# Fitting a nanobody to a Pyrobaculum SCP2 domain

The landmark of this site is a phenylalanine on a helix, flanked by alanines and leucines on a largely hydrophobic surface. The target is an SCP2 domain-containing protein from Pyrobaculum, possibly just one domain of it, and the binder is a 112-residue nanobody (VHH).

Target sequence: MFKPTQGWASGLCKNLQYEGAEGVFVIRAVNAPLEISKTGVLTLLLEFVGGKCSRALLAEGDQNGDYIIEGNYDVFMKIFEGSLPAFAAFALGKIRLVKGSLSRLADYMPLALAIVEEARRVAGYK

Starting nanobody: EVQLVESGGGLVQAGGSLRLSCVASGISISSHNLAWYRQPPGNERDWVATIYPSSTMYADSVKGRFTVSRDNAKNTLYLQMNSLEPEDTATYYCWDEKLMIWGQGTLVTVSS

The two are predicted to dock like this:
């Protein structure tokens, strides 16, 4: 079973780039099991500067950013294992934008897919 | 006004086949990522298949049985469903990823 760690977060950030990406992107997983998060909320923060991921943080609880995408922890796990595409999770309302511009998020959909692909690679999924 | 309208649903025996259509109006969908989803009675809506301009993806539960395709001249998305099972009973929806809109759905009932 995949368990997110700071090492995993730093690893996915290392090779992550997307032309024009700027700002702080936050992925907030709610209803996480206790062995994953004591608060039930686990947050991945990725900061982009000049199109490159410059910083990654995996943290308990809320983190602020320019874009915040929230969903249940089990939904994110299905995305990483490959049984639910990220675009489907968004279409079905299983993950949603809770902060930021929806029109700007649509421009970043290729970045969202790249984040998932890199997260899967670093976690060892094929 | 932009709309997606599904059709082709109905009652079919297990093992049978059915083809669903989704006609778009008000905009060309030729370059769009399009998808089929379904909602079984009393359950959440689930992803079925997605068509990109040059590739397709399928949920594991339908691989080898369902085929998604498009006809850009008719501005229409299709879902060919073969070897239908009672578990395929659902309302089927088409989705345009670029426009982020749903159709109204078409009901497929598969009897044993």
């Amino acid at each position: 079973m995949f368990k997110p760690t700071q090492g995993w977060a730093s690893g996915l950030c290392k090779n992550l780039q997307y032309e024009g990406a700027e700002g702080v992107f936050v992925i907030r997983a709610v209803n996480a099991p206790l062995e994953i998060s004591k608060t039930g909320v686990l947050t991945l923060l990725l900061e982009f500067v000049g199109g490159k991921c410059s910083r990654a943080l995996l943290a308990e609880g809320d983190q602020n950013g320019d874009y915040i995408i929230e969903g249940n922890y089990d939904v994110f796990m299905k995305i990483f294992e490959g049984s639910l595409p990220a675009f489907a999770a968004f279409a079905l309302g299983k993950i949603r934008l809770v902060k930021g511009s929806l029109s700007r998020l649509a421009d970043y959909m290729p970045l969202a897919l790249a984040i998932v692909e890199e997260a899967r690679r670093v976690a060892g999924y094929k | 006004e932009v709309q997606l309208v599904e059709s082709g649903g109905g009652l079919v025996q297990a093992g049978g086949s059915l083809r669903l259509s989704c006609v778009a109006s008000g905009i060309s969908i030729s370059s769009h990522n399009l998808a089929w989803y379904r909602q079984p009675p009393g359950n959440e809506r689930d992803w079925v298949a997605t068509i990109y301009p040059s590739s397709t993806m399928y949920a594991d539960s339908v691989k080898g049985r369902f085929t998604v395709s498009r006809d850009n001249a008719k501005n229409t998305l299709y879902l060919q469903m073969n070897s239908l099972e009672p578990e395929d009973t659902a309302t089927y929806y088409c989705w345009d990823e670029k426009l982020m809109i749903w159709g109204q759905g078409t009901l497929v009932t598969v009897s044993s």

All structures and shifts in binding described here come from computation, not experiment. Numbering is sequential along each chain and follows no antibody scheme.

That phenylalanine is the target's Phe87. At the start, the nanobody meets it with Thr50, Tyr52 and Met57 from CDR2 and Glu97 from CDR3. Nearby, the nanobody's Tyr37, Arg45, Trp47, Trp95 and Trp102 cover the target's Pro85, Ala88, Ala91 and Leu92, and its Glu44 forms a salt bridge with target Lys94. Each round changes the template, meaning the best nanobody so far, and is judged against it.

## The loops around the target's Phe87

Round 1 changes Met57 to Ser in CDR2. With serine in place, the target is predicted to be engaged worse than by the template. Methionine lies against target Phe87, whereas the variant cannot be placed reliably. A short, polar serine probably lacks the reach and greasy surface to cover the ring.

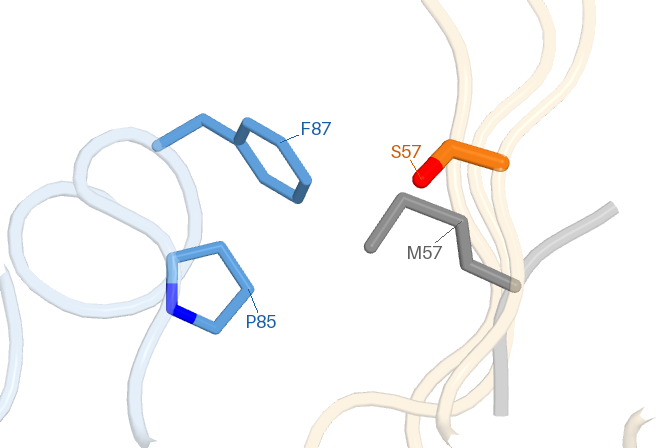
Met57 to Ser near target Pro85 and Phe87, with the old side chain gray, the new one orange and target residues blue. Dashes in these pictures mark polar contacts in a single prediction; some don't hold up in repeat predictions, and the text doesn't count them.

Round 2 changes Thr50 to Leu, also in CDR2, and the predicted outcome for engagement is a loss. Threonine touches target Phe87, but leucine yields no dependable binding mode. Leucine is normally a good partner for an aromatic ring, so this spot may need threonine's particular shape or its hydroxyl.

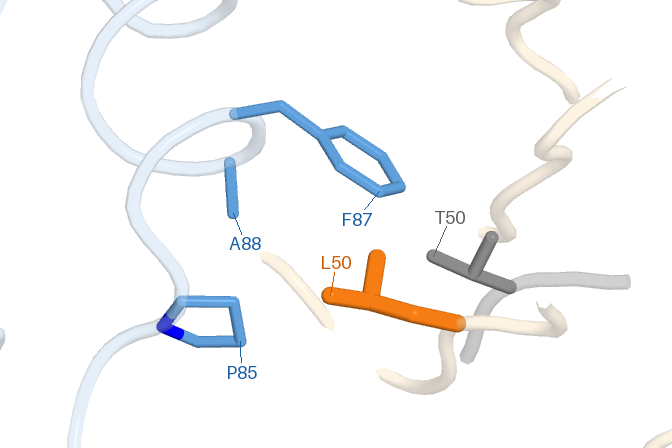
Thr50 to Leu beside target Pro85, Phe87 and Ala88.

Round 3 combines Met57 to Arg with Leu99 to Glu in CDR3. Predicted binding goes down sharply. Met57 sits on target Phe87, Leu99 has no regular partner, and the variant's position is uncertain. A charge beside the ring could be costly to strip of water, but the glutamate may share the blame.

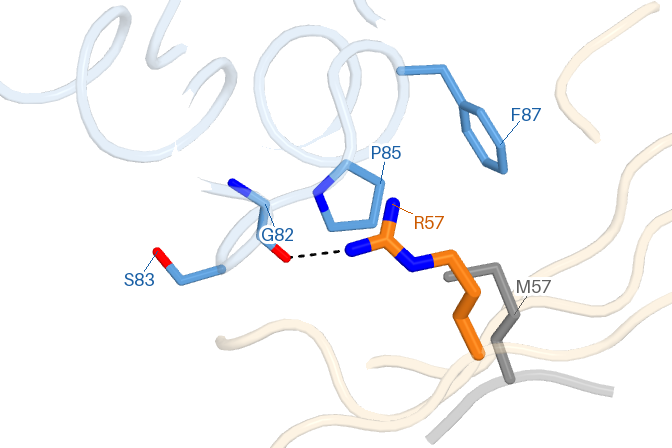
Met57 to Arg with target Gly82, Ser83, Pro85 and Phe87.

Round 4 tries Tyr52 to Gly in CDR2, which comes out roughly affinity-neutral in the prediction. The tyrosine's contact with target Phe87 disappears, while the nanobody's Met100 picks up target Leu102. Either the tyrosine contributes little or the new contact compensates. The template keeps Tyr52.

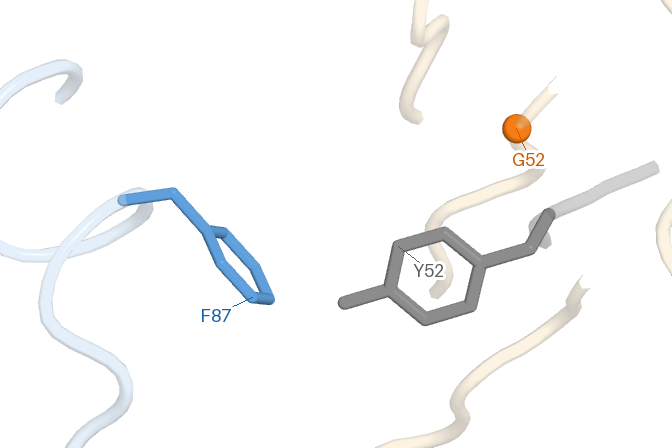
Tyr52 to Gly next to target Phe87.

Round 5 makes three changes: Thr50 to Asn, Tyr52 to Glu and Glu97 to Met. Predicted affinity is reduced. All three original residues touch target Phe87, and the new set gives no trustworthy complex. Methionine looks reasonable for this surface, but any benefit could be hidden by the more polar CDR2.

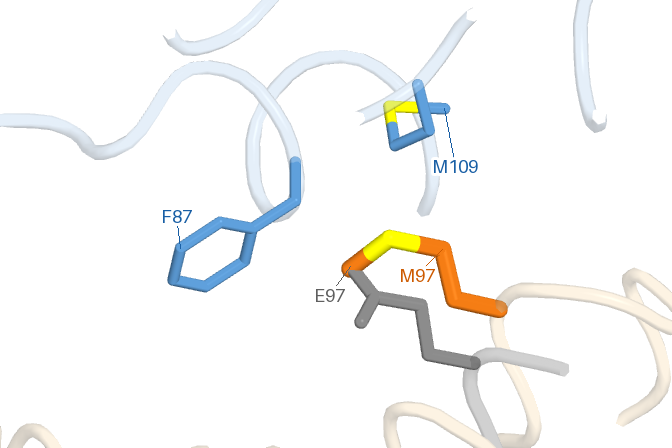
Glu97 to Met with target Phe87 and Met109.

Round 6 takes Tyr52 to Met, Met57 to Asp and Glu97 to Phe. This nanobody is expected to engage the target less well than the template. Again three neighbors of target Phe87 are replaced, and the docking becomes uncertain. Aspartate is a plausible liability, given the serine result at 57, so this is no clean test of an aromatic at 97.

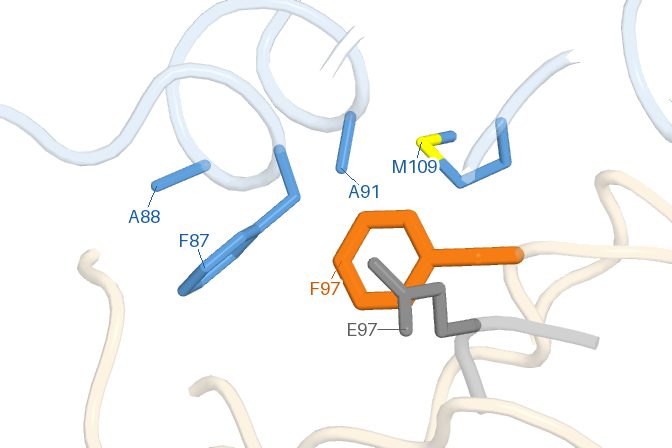
Glu97 to Phe among target Phe87, Ala88, Ala91 and Met109.

Round 7 is Thr50 to Val alone, and the modelled result is a loss of engagement. Threonine rests on target Phe87, while the valine variant has no well-defined placement. Valine nearly copies threonine's shape, with a methyl replacing the hydroxyl. That suggests the hydroxyl matters, though no hydrogen bond to the target accounts for it.

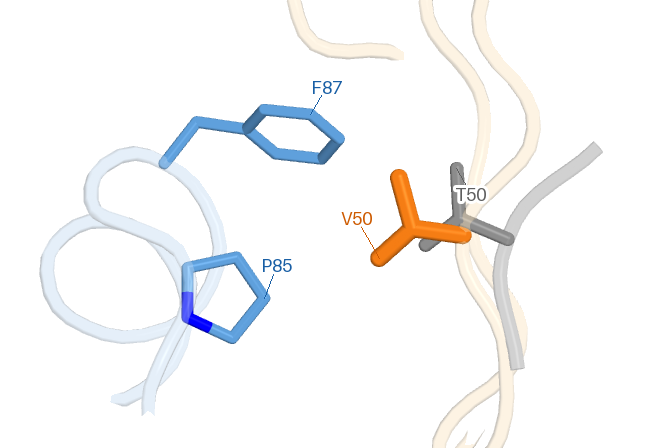
Thr50 to Val near target Pro85 and Phe87.

Round 8 pairs Tyr52 to Ser with Glu97 to Pro, and computed binding falls a long way. Both template residues contact target Phe87, but no convincing arrangement emerges for the variant. Since position 52 tolerates glycine, proline is the likelier culprit: it restricts the backbone and removes an amide hydrogen, which could distort CDR3.

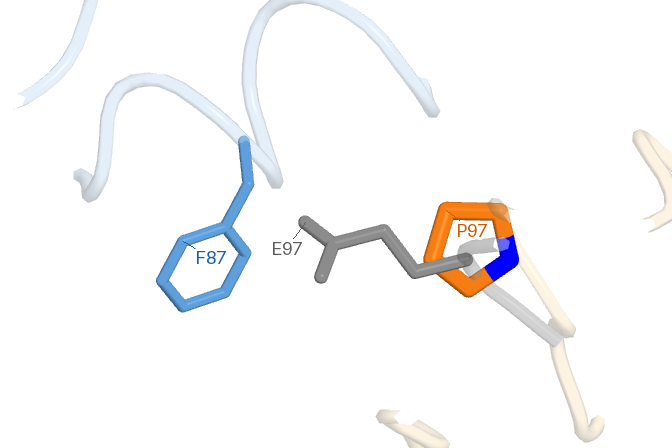
Glu97 to Pro near target Phe87, with the variant laid onto the earlier design's pose.

## The stretch from target Ala106 to Leu113

Round 9 changes Lys98 to Asn in CDR3, and the prediction marks it as affinity-enhancing. Lysine has no consistent contact, whereas asparagine settles against target Ala106. A shorter, neutral side chain may simply sit more easily beside this small nonpolar residue.

Other contacts shift too. The nanobody's Tyr52 leaves target Phe87 for Leu113, its Glu97 reaches target Met109, and its Tyr37 adds target Ala91. Asn98 joins the template, in which Asn33 of CDR1 hydrogen-bonds to the backbone of target Ala106 and Thr50 only grazes target Phe87.

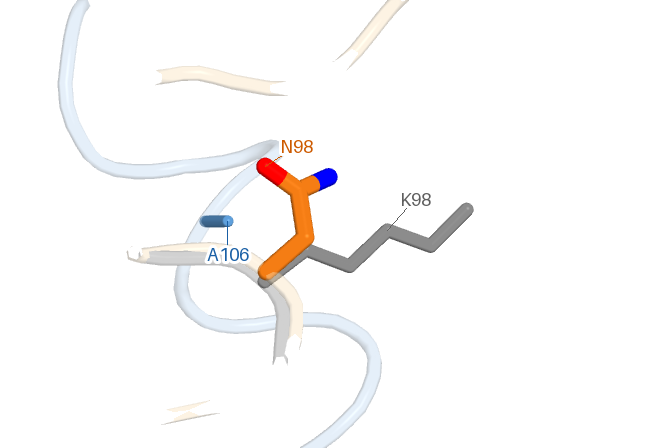
Lys98 to Asn at target Ala106, with the old binder laid onto the new pose.

Round 10 combines Thr50 to Val, Tyr52 to Met and, in CDR3, Trp95 to Asn. Computed affinity is reduced. Val50 sits more firmly on target Phe87, and Glu97 also contacts that ring. However, Met52 only brushes target Leu113, and Asn95 hardly reaches target Ala91, which the broad tryptophan covers in the template. Glu97 also lets go of target Met109, and Asn98 of target Ala106. Closer packing on the phenylalanine apparently cannot pay for the loosening elsewhere.

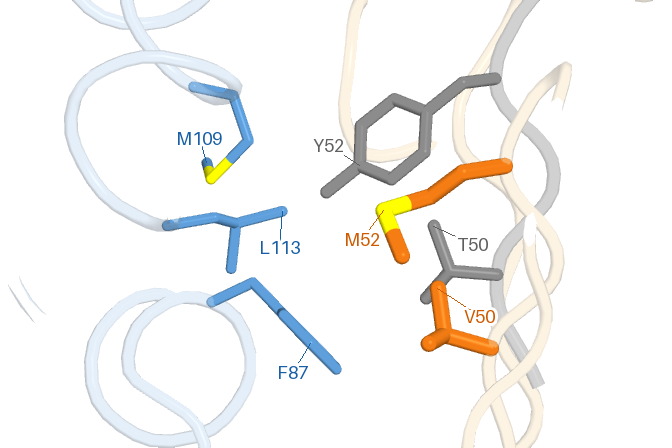
Tyr52 to Met and Thr50 to Val with target Phe87, Met109 and Leu113.

Round 11 changes Asn33 to Val and Asn98 to Arg. With these in place, the target is predicted to be engaged far worse. Both asparagines meet target Ala106, and without them the model cannot settle on a complex. Valine's side chain cannot hydrogen-bond, and arginine brings back a long, positive residue at 98. Either could hurt.

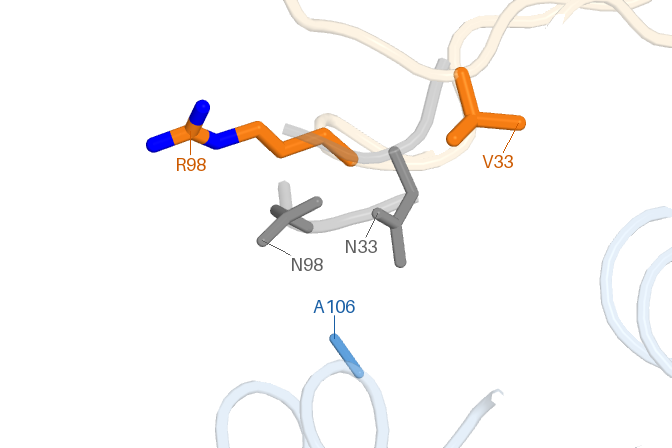
Asn33 to Val and Asn98 to Arg around target Ala106.

Round 12 tests Asn33 to Ile alone, and the expected effect on engagement is a loss. The hydrogen bond to the backbone of target Ala106 goes, isoleucine finds no lasting contact, and the nanobody's Asn98 loses that alanine too. Asn33 seems to anchor this edge: even a hydrophobic site has backbone groups that need polar partners.

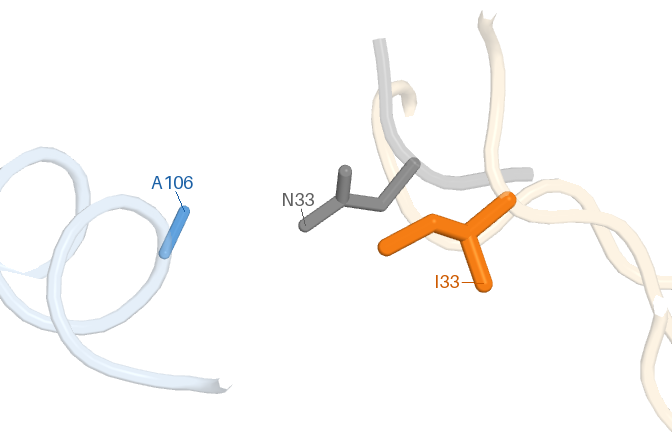
Asn33 to Ile beside target Ala106.

Round 13 changes Thr50 to Glu, and predicted binding goes down steeply. Threonine's light touch on target Phe87 gives way to a complex too uncertain to read. Burying a carboxylate near the ring is probably expensive, adding to whatever leucine and valine also lose by replacing threonine.

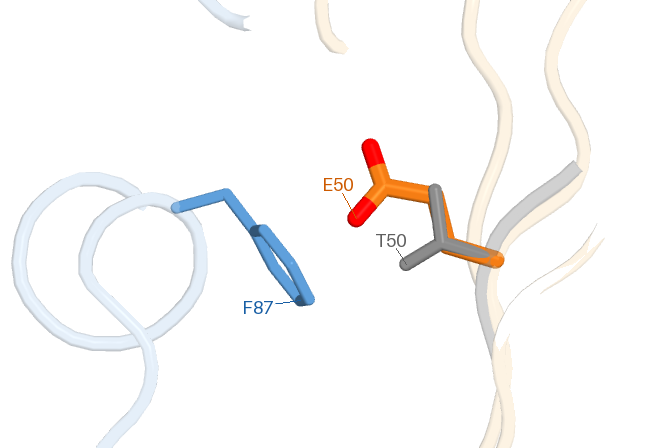
Thr50 to Glu near target Phe87, with the variant laid onto the earlier design's pose.

## CDR2 and CDR3 across the helical face

Round 14 brings together Tyr52 to Leu and Glu97 to Tyr. The pair is predicted to be strongly affinity-enhancing. Position 52 moves from target Leu113 to Met109. Where glutamate meets only target Met109, Tyr97 lies against target Phe87, Ala91 and Met109 and hydrogen-bonds to the backbone of Phe87. The nanobody's Asn33 also gains target Met109, and its Met57 gains target Leu113.

Tyrosine suits this spot because it offers a ring for the hydrophobic side chains and a hydroxyl that can bond to backbone. Leucine is also a natural partner for methionine, and the round does not separate their contributions. Both enter the template.

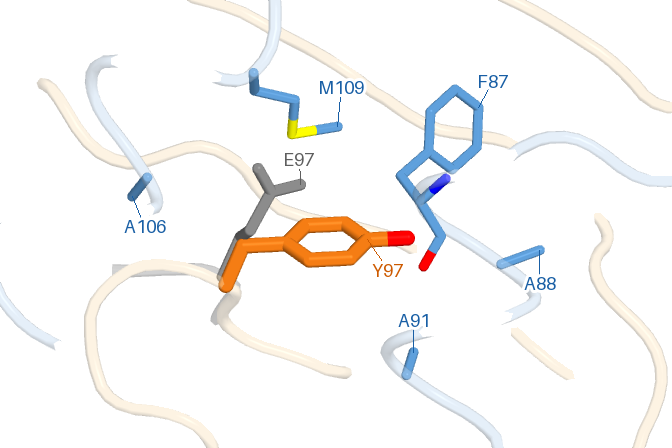
Glu97 to Tyr among target Phe87, Ala88, Ala91, Ala106 and Met109.

Round 15 changes Asn33 to Asp, Thr50 to Pro and Met57 to Ile. Modelled affinity is greatly reduced. In the template, Asn33 holds target Ala106 and Met109, Thr50 meets target Phe87, and Met57 spans target Phe87 and Leu113. The variant has no reliable fit. Aspartate lacks asparagine's side-chain hydrogen-bond donor, proline may disturb the strand, and isoleucine branches close to the backbone, so there are several suspects.

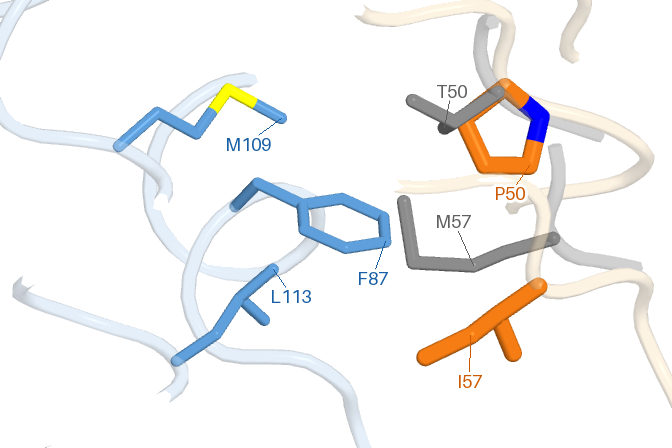
Met57 to Ile and Thr50 to Pro with target Phe87, Met109 and Leu113, the variant laid onto the earlier design's pose.

Round 16 makes Ser55 to Leu and Met57 to Leu in CDR2, plus Met100 to Ile in CDR3. The target is expected to be engaged better than by the template. Leu55 just reaches target Leu113, where serine has no steady partner, and Leu57 keeps methionine's contacts with target Phe87 and Leu113. Ile100 retains target Phe90 but gives up target Leu102.

The contacts alone do not explain the gain. Leucine and isoleucine are less flexible than methionine and may give up less freedom on binding. All three changes carry forward.

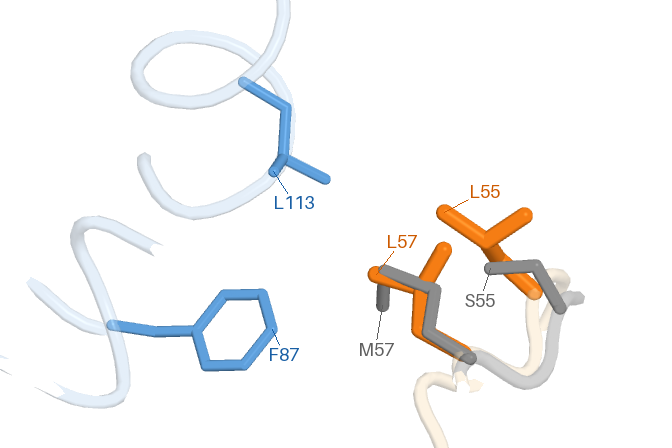
Met57 to Leu and Ser55 to Leu near target Phe87 and Leu113.

Round 17 tries Leu55 to Ser with Tyr97 to Ile, and the computed outcome is a large loss of engagement. Leu55 only skims target Leu113, while Tyr97 supplies the backbone hydrogen bond and packing across target Phe87, Ala91 and Met109. The variant cannot be positioned with any certainty. Because the round 14 design does well with Ser55, losing the tyrosine's ring and hydroxyl is the more probable cause.

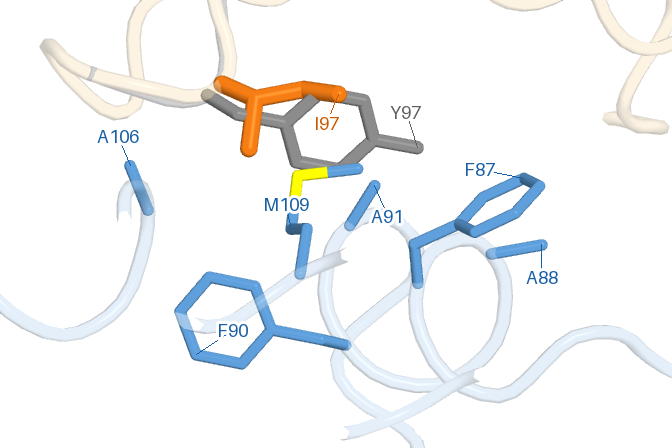
Tyr97 to Ile among target Phe87, Phe90, Ala91 and Met109, with the variant laid onto the earlier design's pose.

Round 18 changes Asn98 to Val and Ile100 to Lys. Predicted binding drops heavily. The template rests these residues on target Ala106 and Phe90, respectively, and the variant's binding mode is unresolved. Lysine would bring charge to a hydrophobic patch, and valine may not suit the loop's shape, but neither is tested alone.

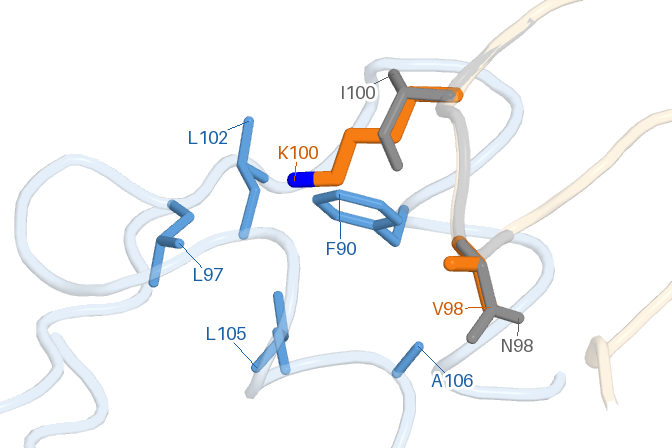
Ile100 to Lys and Asn98 to Val near target Phe90, Leu102 and Ala106, with the variant laid onto the earlier design's pose.

## The whole interface

The best design overall comes from round 16. It carries Tyr52 to Leu, Ser55 to Leu, Met57 to Leu, Glu97 to Tyr, Lys98 to Asn and Met100 to Ile. It is predicted to bind far better than the starting nanobody, with a confidently modelled interface.

Final nanobody: EVQLVESGGGLVQAGGSLRLSCVASGISISSHNLAWYRQPPGNERDWVATILPSLTLYADSVKGRFTVSRDNAKNTLYLQMNSLEPEDTATYYCWDYNLIIWGQGTLVTVSS

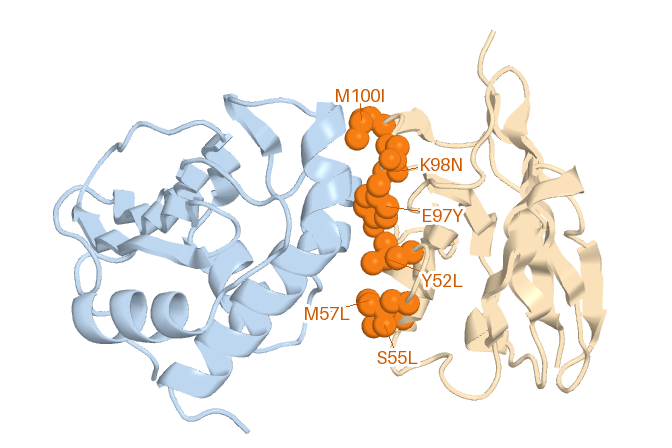
The whole final complex, with the target pale blue, the binder pale orange and side chains that differ from the start shown as orange spheres.

The predictions favor broad hydrophobic coverage with a few well-placed polar groups. At the center, they favor tyrosine at nanobody position 97, spanning target Phe87, Ala91 and Met109 with a backbone hydrogen bond. Around it go leucines at 52 and 57 for target Met109, Phe87 and Leu113, and isoleucine at 100 for target Phe90, although each of these arrives alongside other changes. Leu55 is peripheral.

The favored polar residues are Asn33 and Asn98 at target Ala106, and Thr50 beside target Phe87. The nanobody's Tyr37, Arg45, Trp47, Trp95 and Trp102 complete the cover over target Pro85, Ala88, Ala91 and Leu92, and its Glu44 pairs with target Lys94. Of these supporting residues, only Trp95 is ever varied.

The predictions argue against adding grease indiscriminately, since hydrophobic replacements at nanobody positions 33 and 50 lose ground. They also disfavor serine at 57 and glutamate at 50. With less certainty, because the evidence comes from combined changes, they warn against charge at 57 or 100, a long positive side chain at 98, and proline at 50 or 97.